The surface that this 68-residue minibinder covers on its target, a DinB family protein from Deinococcus, has two parts: a helical stretch that mixes acidic, polar and small nonpolar side chains, and adjoining strands rich in aromatic and aliphatic ones. All structures and binding outcomes described here are computed predictions, not laboratory measurements.

Target sequence: MPDLTLPLETFRRNARVNAVLLAALTPDDFGLSDGRGGWTVGKHLTHMAGFRADWLSNISPAHVEPLFRLVEGQPVWRWEGHDPADLGEAFTLSDEAVLLAVHDALENNQPFADPWNEGTYQSNPAHFLMHTVVHDSHHRGQIMSLLRLGGHTREQMDELENHWAIWRE

Starting binder sequence: DDDDDDEYEEIKFEKFLKIQAQMYEDILKKKANGDKEGVKNAILALLLIAMKYGERSVERVKEEYKNF

Modelled complex:
Amino acid sequence: MPDLTLPLETFRRNARVNAVLLAALTPDDFGLSDGRGGWTVGKHLTHMAGFRADWLSNISPAHVEPLFRLVEGQPVWRWEGHDPADLGEAFTLSDEAVLLAVHDALENNQPFADPWNEGTYQSNPAHFLMHTVVHDSHHRGQIMSLLRLGGHTREQMDELENHWAIWRE
Amino acid sequence: DDDDDDEYEEIKFEKFLKIQAQMYEDILKKKANGDKEGVKNAILALLLIAMKYGERSVERVKEEYKNF
């Protein structure tokens, strides 16, 4: 059994950083962009949550089952909305789905197929945890830039960034 | 041109079939346990996944599970 202490702790700290970021945003922040056709803050966030489900649908699709809700009887992915509470739930449930899929692959010999990745995740399911963390960090950096561009003061940015102390705990 | 599009759609459909196969055991286990809500939720999730892989995949889910 490989030692997953560091990857799991890193992944859980990443989830806490996402939660802090999301809690600091107002609905108006979701629309902020570079004004030049780039992605909005909201698009980055929904892409981050959807990344988990997109990869899981190819790797271990049974774990995607909790990631939708019913809207008037129709299934809709939990990240396809601009309500911060719904998006927070999408992150929570999709992070749990990723952790469970990796756990089941390693502890219960469950499938962890990777038709796109030539077996990298199949041979090292924990790599998916790290890919998710790096992917999130890439998009969080862009989100922080958009908040600053959109009028958040340097002091507001500093206050938000103080929560990055999570990584040093 | 149309032949290239058909080949791409067939590749997408074959990838979906692999996804469906991975979920098959989970759906059957839930059905055997009498977990009707779990079966419904698994099929709905599979339907949402199928939308990414094209209309043929969507229609397959609707037909194969319409009596579940």

The binder's first helix lays Ile19, Gln22 and Met23 around the target's Pro61. Its second helix sets Leu44, Leu48 and Ile49 against a patch that includes the target's Phe68, Pro75 and Trp77. Each round alters the parent sequence, meaning the best binder so far, and is judged against it.

In the first round, the variant with tyrosine in place of Lys52 has far lower predicted affinity than the parent sequence. The lysine, on the second helix, forms a salt bridge with the target's Asp54, whereas the variant cannot be placed reliably. A neutral ring cannot pair with a carboxylate as lysine does, which probably explains the loss.

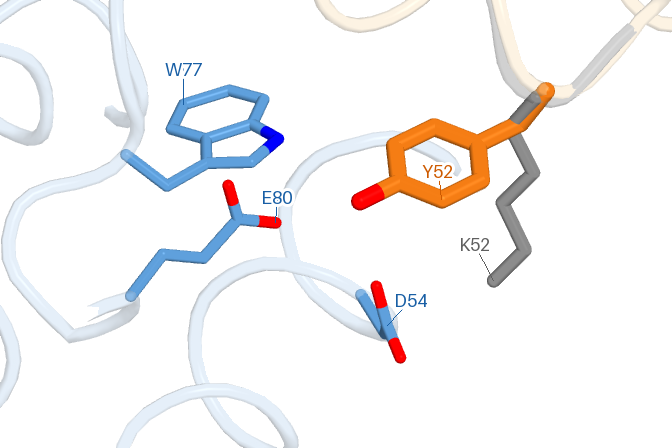
Tyrosine (orange) in place of Lys52 (gray) is laid onto the parent's pose, with target residues Asp54, Trp77 and Glu80 in blue. Dashes in these pictures mark polar contacts in a single prediction; some don't hold up in repeat predictions, and the text doesn't count them.

Introduce glutamine in place of Ile19, tyrosine in place of Lys30 and tryptophan in place of Asn41, and the result is a steep decline in predicted binding. In the parent sequence, Ile19 rests on the target's Ser57, Asn58 and Pro61, Lys30 pairs with its Glu65, and Asn41 meets its Phe68. The variant has no dependable binding mode, and lost packing, lost charge or added bulk could each be responsible.

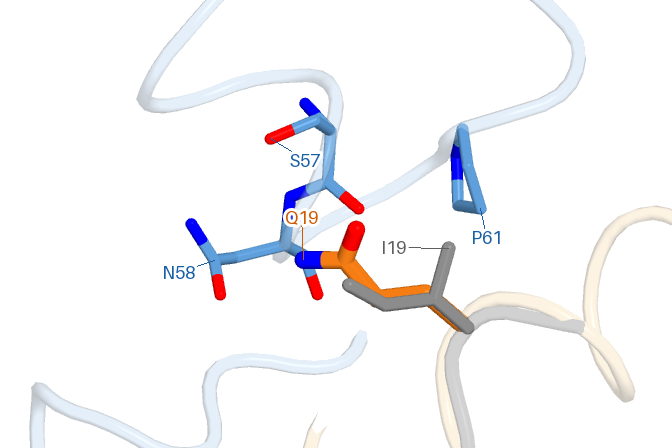
Glutamine in place of Ile19 is overlaid on the parent's pose beside the target's Ser57, Asn58 and Pro61.

Provided aspartate is present in place of Asn67, the binder's hold on the target is expected to stay about the same. Neither side chain makes a lasting target contact from this loop near the chain's end, and the parent sequence is kept.

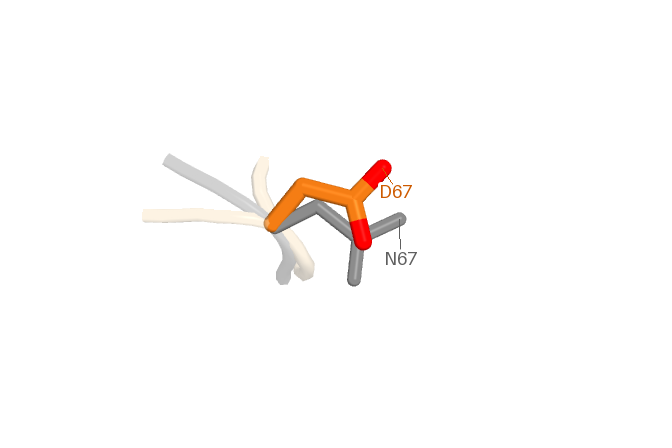
Aspartate stands in place of Asn67, with no target residue near enough to draw.

With glycine in place of Ile19, tyrosine in place of Met23 and glutamine in place of Tyr53, the binder is predicted to fall far short of the parent sequence. Besides Ile19, this round disturbs the packing of Met23 on the target's Pro61 and Ala62, and the hydrogen bond from Tyr53 to its Asn58. No trustworthy complex emerges. Glycine removes packing surface and tends to weaken helices, though its share of the damage is unknown.

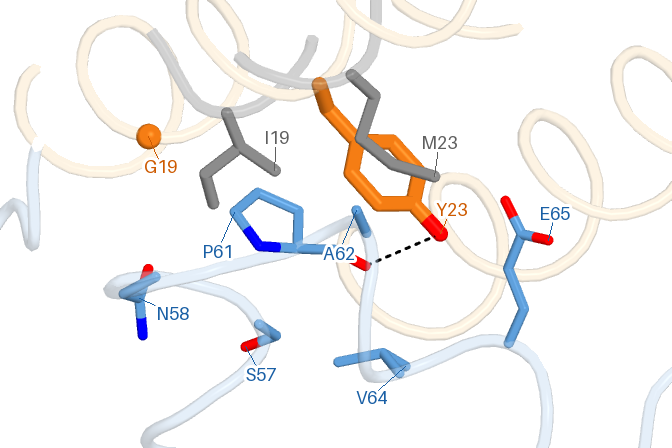
Tyrosine in place of Met23 and glycine in place of Ile19 appear with the target's Ser57, Asn58, Pro61 and Ala62.

Threonine in place of Ile19, lysine in place of Gln22 and glutamine in place of Ile49 make the design bind much worse in the prediction. The original Ile19 and Gln22 both lean on the target's Pro61, while Ile49 lies against its Ser57, Val64 and Trp77. The variant's position is uncertain. Making two nonpolar contacts more polar is a plausible cause, but the new charge may also matter.

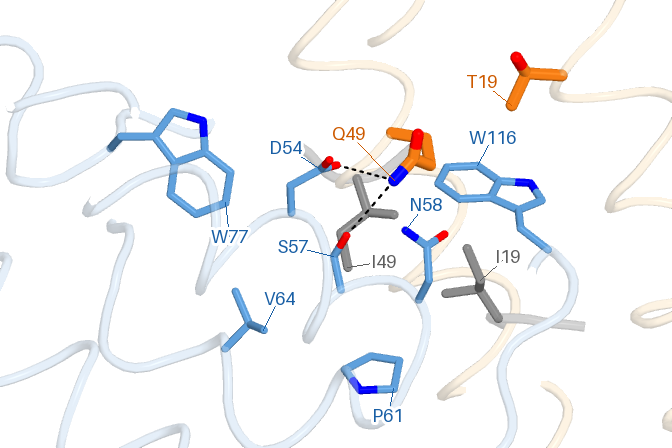
Glutamine in place of Ile49 and threonine in place of Ile19 are shown with the target's Ser57, Asn58, Pro61, Val64 and Trp77.

The variant with leucine in place of Lys15, lysine in place of Met23 and methionine in place of Lys40 has lower computed affinity than the parent sequence. Lys15 originally lies against the target's Trp116, Lys40 has no regular partner, and the new contacts cannot be assigned with confidence. A charge may be unwelcome where Met23 covers the target's nonpolar Pro61 and Ala62, although this round does not test it alone.

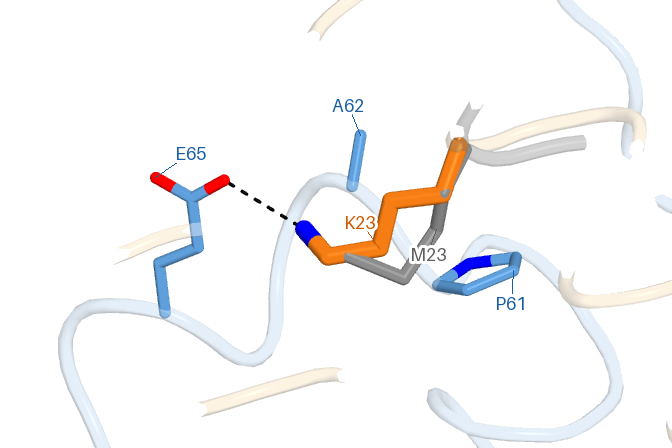
Lysine in place of Met23 is drawn with the target's Pro61, Ala62 and Glu65.

Put glutamate in place of Ile49, and modelled binding drops sharply. Isoleucine supplies a branched hydrocarbon to the target's Val64 and Trp77, and with glutamate the binder finds no convincing seat. The likely obstacle is the cost of stripping water from a carboxylate at a largely nonpolar site. The earlier result with glutamine here fits the same dislike of polarity.

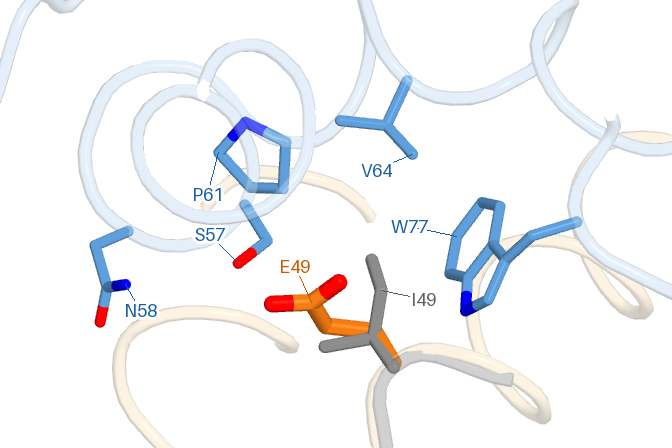
Glutamate in place of Ile49 is superimposed on the parent's pose near the target's Ser57, Val64 and Trp77.

Given arginine in place of Asn41, the binder's grip is predicted to tighten. From the second helix, asparagine only rests against the target's Phe68. Arginine packs against both Glu65 and Phe68, hydrogen bonds to their backbone and forms a salt bridge with Glu65. Its reach and its hydrogen bond donors seem to outweigh the nearby positive charge of the target's Arg78. Elsewhere, the binder's Asp26 no longer sits close to the like charge of Glu65, and its Ala45 loses touch with that residue. Arg41 joins the parent sequence.

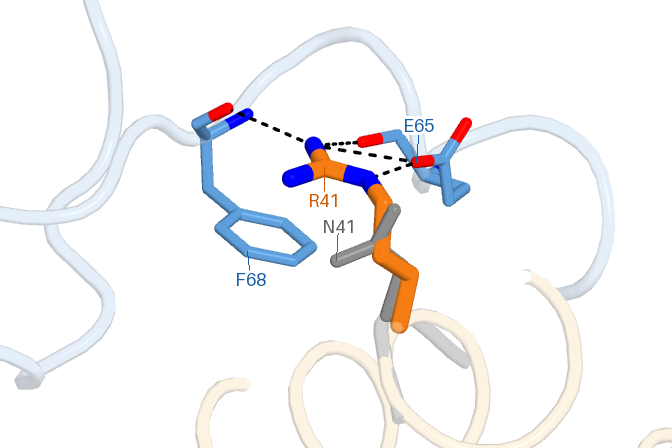
Arginine in place of Asn41 is shown with the target's Glu65 and Phe68.

With leucine in place of Arg41, the binder appears in the model to underperform the parent sequence by a wide margin. Its placement becomes unreliable. Leucine could in principle pack against the target's Phe68, but its side chain offers neither hydrogen bonds nor charge, suggesting that this position needs polar chemistry. Arginine stays.

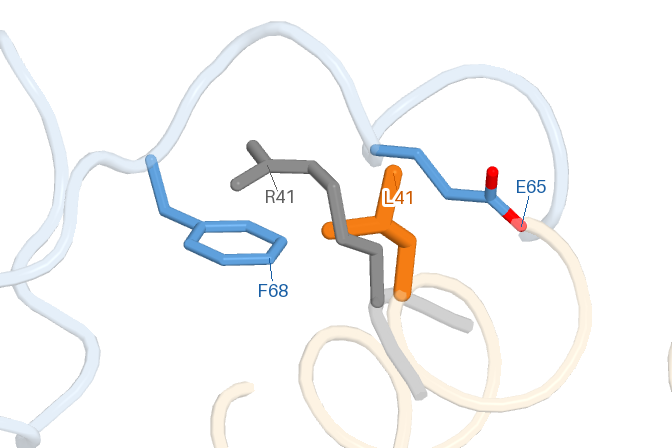
Leucine in place of Arg41 is shown with the target's Glu65 and Phe68.

Arginine in place of Met51 makes the design a better predicted binder. Methionine has no persistent target contact from this point on the second helix, whereas arginine hydrogen bonds to the backbone of the target's Pro75. This probably adds a polar anchor beside the patch already covered by the binder's Leu44 and Leu48. The substitution is carried forward.

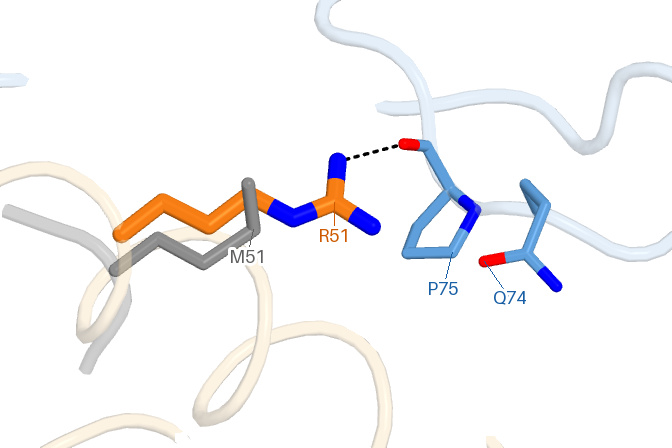
Arginine in place of Met51 appears beside the target's Gln74 and Pro75.

The variant with valine in place of Asp26, arginine in place of Lys30 and tyrosine in place of Arg60 has far higher predicted affinity than the parent sequence. Valine keeps the aspartate's contact with the target's Ala62 and is plausibly a better match for a methyl group. Lys30 has by now no stable partner, while Arg30 forms a salt bridge with the target's Glu65, and the binder's Arg41 gives up its own. Position 60, on the third helix, has no steady contact before or after. The credit cannot be divided, and all three substitutions enter the parent sequence.

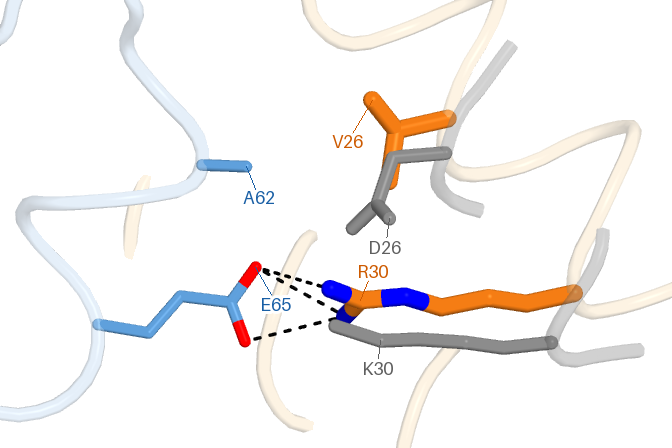
Valine in place of Asp26 and arginine in place of Lys30 are drawn with the target's Ala62 and Glu65.

Introduce alanine in place of Arg41, glutamine in place of Ala42 and alanine in place of Leu48, and what follows is a large fall in computed binding. Alanine can reproduce neither the hydrogen bonds of Arg41 nor the spread of Leu48 across the target's Phe68, Pro75, Val76 and Trp77. Glutamine adds bulk where Ala42 only grazes the target's Glu65. The complex is left poorly defined, and any of these second-helix changes may contribute.

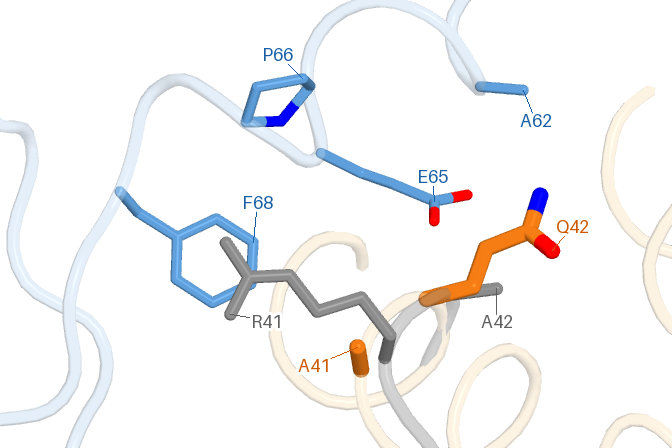
Alanine in place of Arg41 and glutamine in place of Ala42 are laid onto the parent's pose with the target's Ala62, Glu65, Pro66 and Phe68.

When aspartate is present in place of Ile19, the binder's hold is expected to loosen greatly. Packing against the target's Ser57, Asn58 and Pro61 dwindles to a glancing contact with Asn58. This single substitution suggests that the site needs nonpolar bulk, in keeping with the mixed rounds that put glutamine, glycine or threonine there.

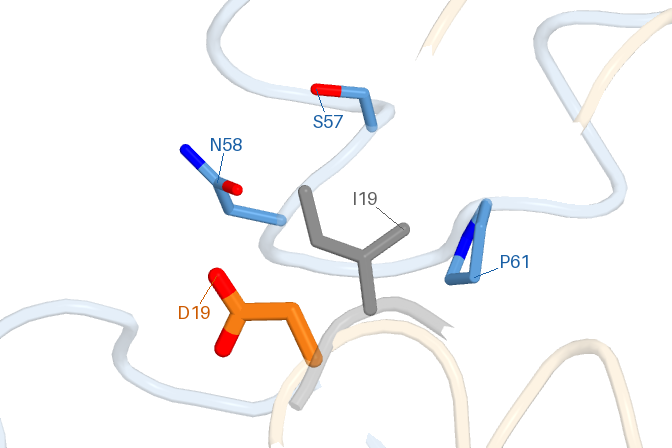
Aspartate in place of Ile19 appears with the target's Ser57, Asn58 and Pro61.

With alanine in place of Lys29, the binder roughly matches the parent sequence in predicted binding. Although it adjoins Arg30 on the first helix, this position engages the target consistently with neither side chain. The lysine is retained.

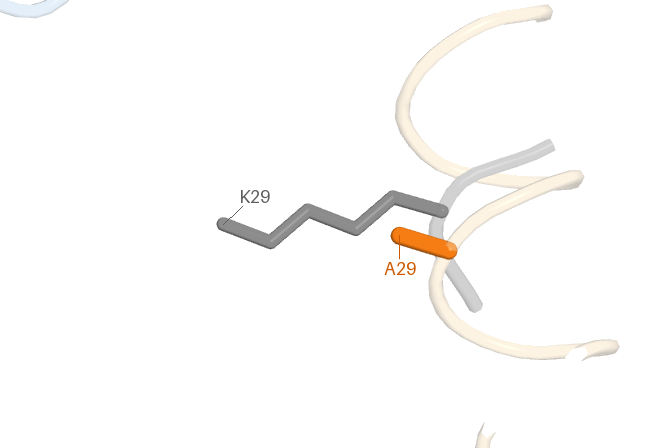
Alanine stands in place of Lys29, with no target residue within drawing range.

Serine in place of Asp4, methionine in place of Lys12 and proline in place of Glu55 leave modelled binding essentially unchanged. The first two lie on the first helix and the other on the third, all without sustained target contact in either form. None is adopted.

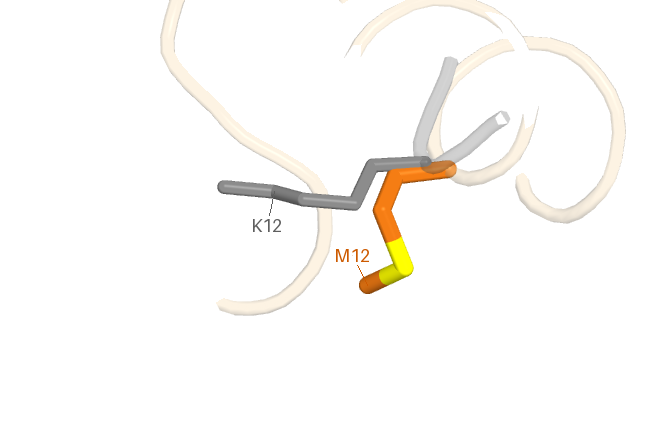
Methionine in place of Lys12 is shown, with no target residue close enough to include.

The variant with arginine in place of Lys18, asparagine in place of Gln22 and threonine in place of Arg30 has far lower predicted affinity than the parent sequence. Lys18 merely brushes the target's Asn117, while arginine packs against its Pro115 and hydrogen bonds to that residue's backbone. However, shortening Gln22 forfeits a hydrogen bond to the backbone of the target's Asn58 and most of the contact with Pro61. Thr30 loses the salt bridge to the target's Glu65, which returns to Arg41, and the binder's Leu44 parts from the target's Leu70. The losses apparently outweigh the gains, though no one substitution can be blamed.

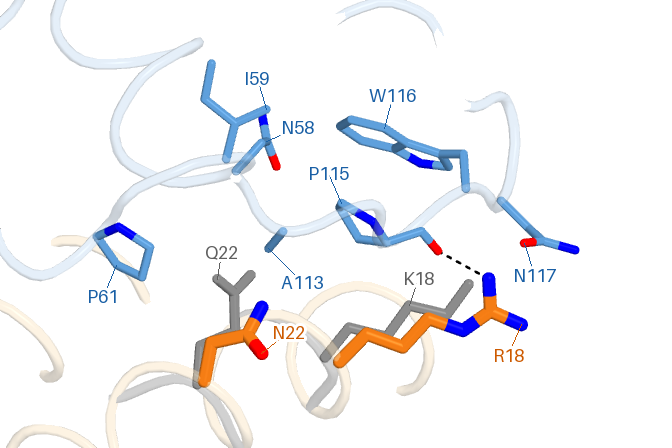
Asparagine in place of Gln22 and arginine in place of Lys18 are drawn with the target's Asn58, Pro61, Pro115 and Asn117.

The best design overall carries Val26, Arg30, Arg41, Arg51 and Tyr60. It is predicted to bind far better than the starting design, through a confidently modelled interface.

Final binder sequence: DDDDDDEYEEIKFEKFLKIQAQMYEVILKRKANGDKEGVKRAILALLLIARKYGERSVEYVKEEYKNF

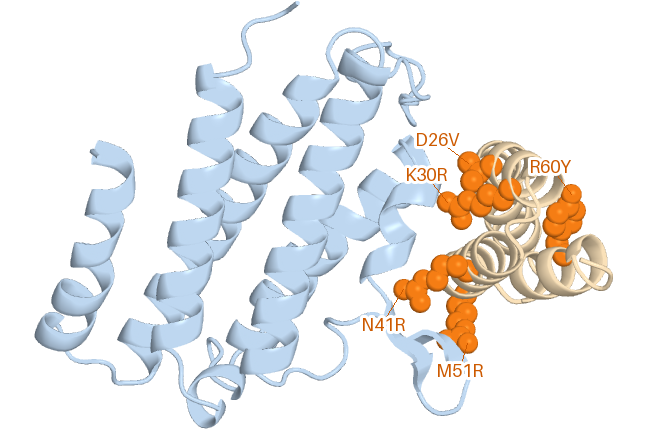
The whole final complex shows the target in pale blue and the binder in pale orange, with side chains that differ from the start as orange spheres.

The predictions favor a nonpolar center on two binder helices. Ile19, Met23 and Val26 cover the target's Pro61 and Ala62, while Leu44, Ala45, Leu48 and Ile49 cover the patch around its Val64, Phe68, Pro75 and Trp77. Around this center they favor long polar side chains. Arg30 and Lys52 pair with the target's Glu65 and Asp54, and three residues hydrogen bond to the target's backbone: Gln22 at Asn58, Arg41 at Glu65 and Phe68, and Arg51 at Pro75.

The clearest things to avoid are acidic side chains at binder positions 19 and 49, leucine at 41 and tyrosine at 52. Combined substitutions argue more tentatively against a charge at 23 and against shorter side chains at 22, 30 and 48. Rounds that neither add nor remove a target contact leave predicted binding about where it is.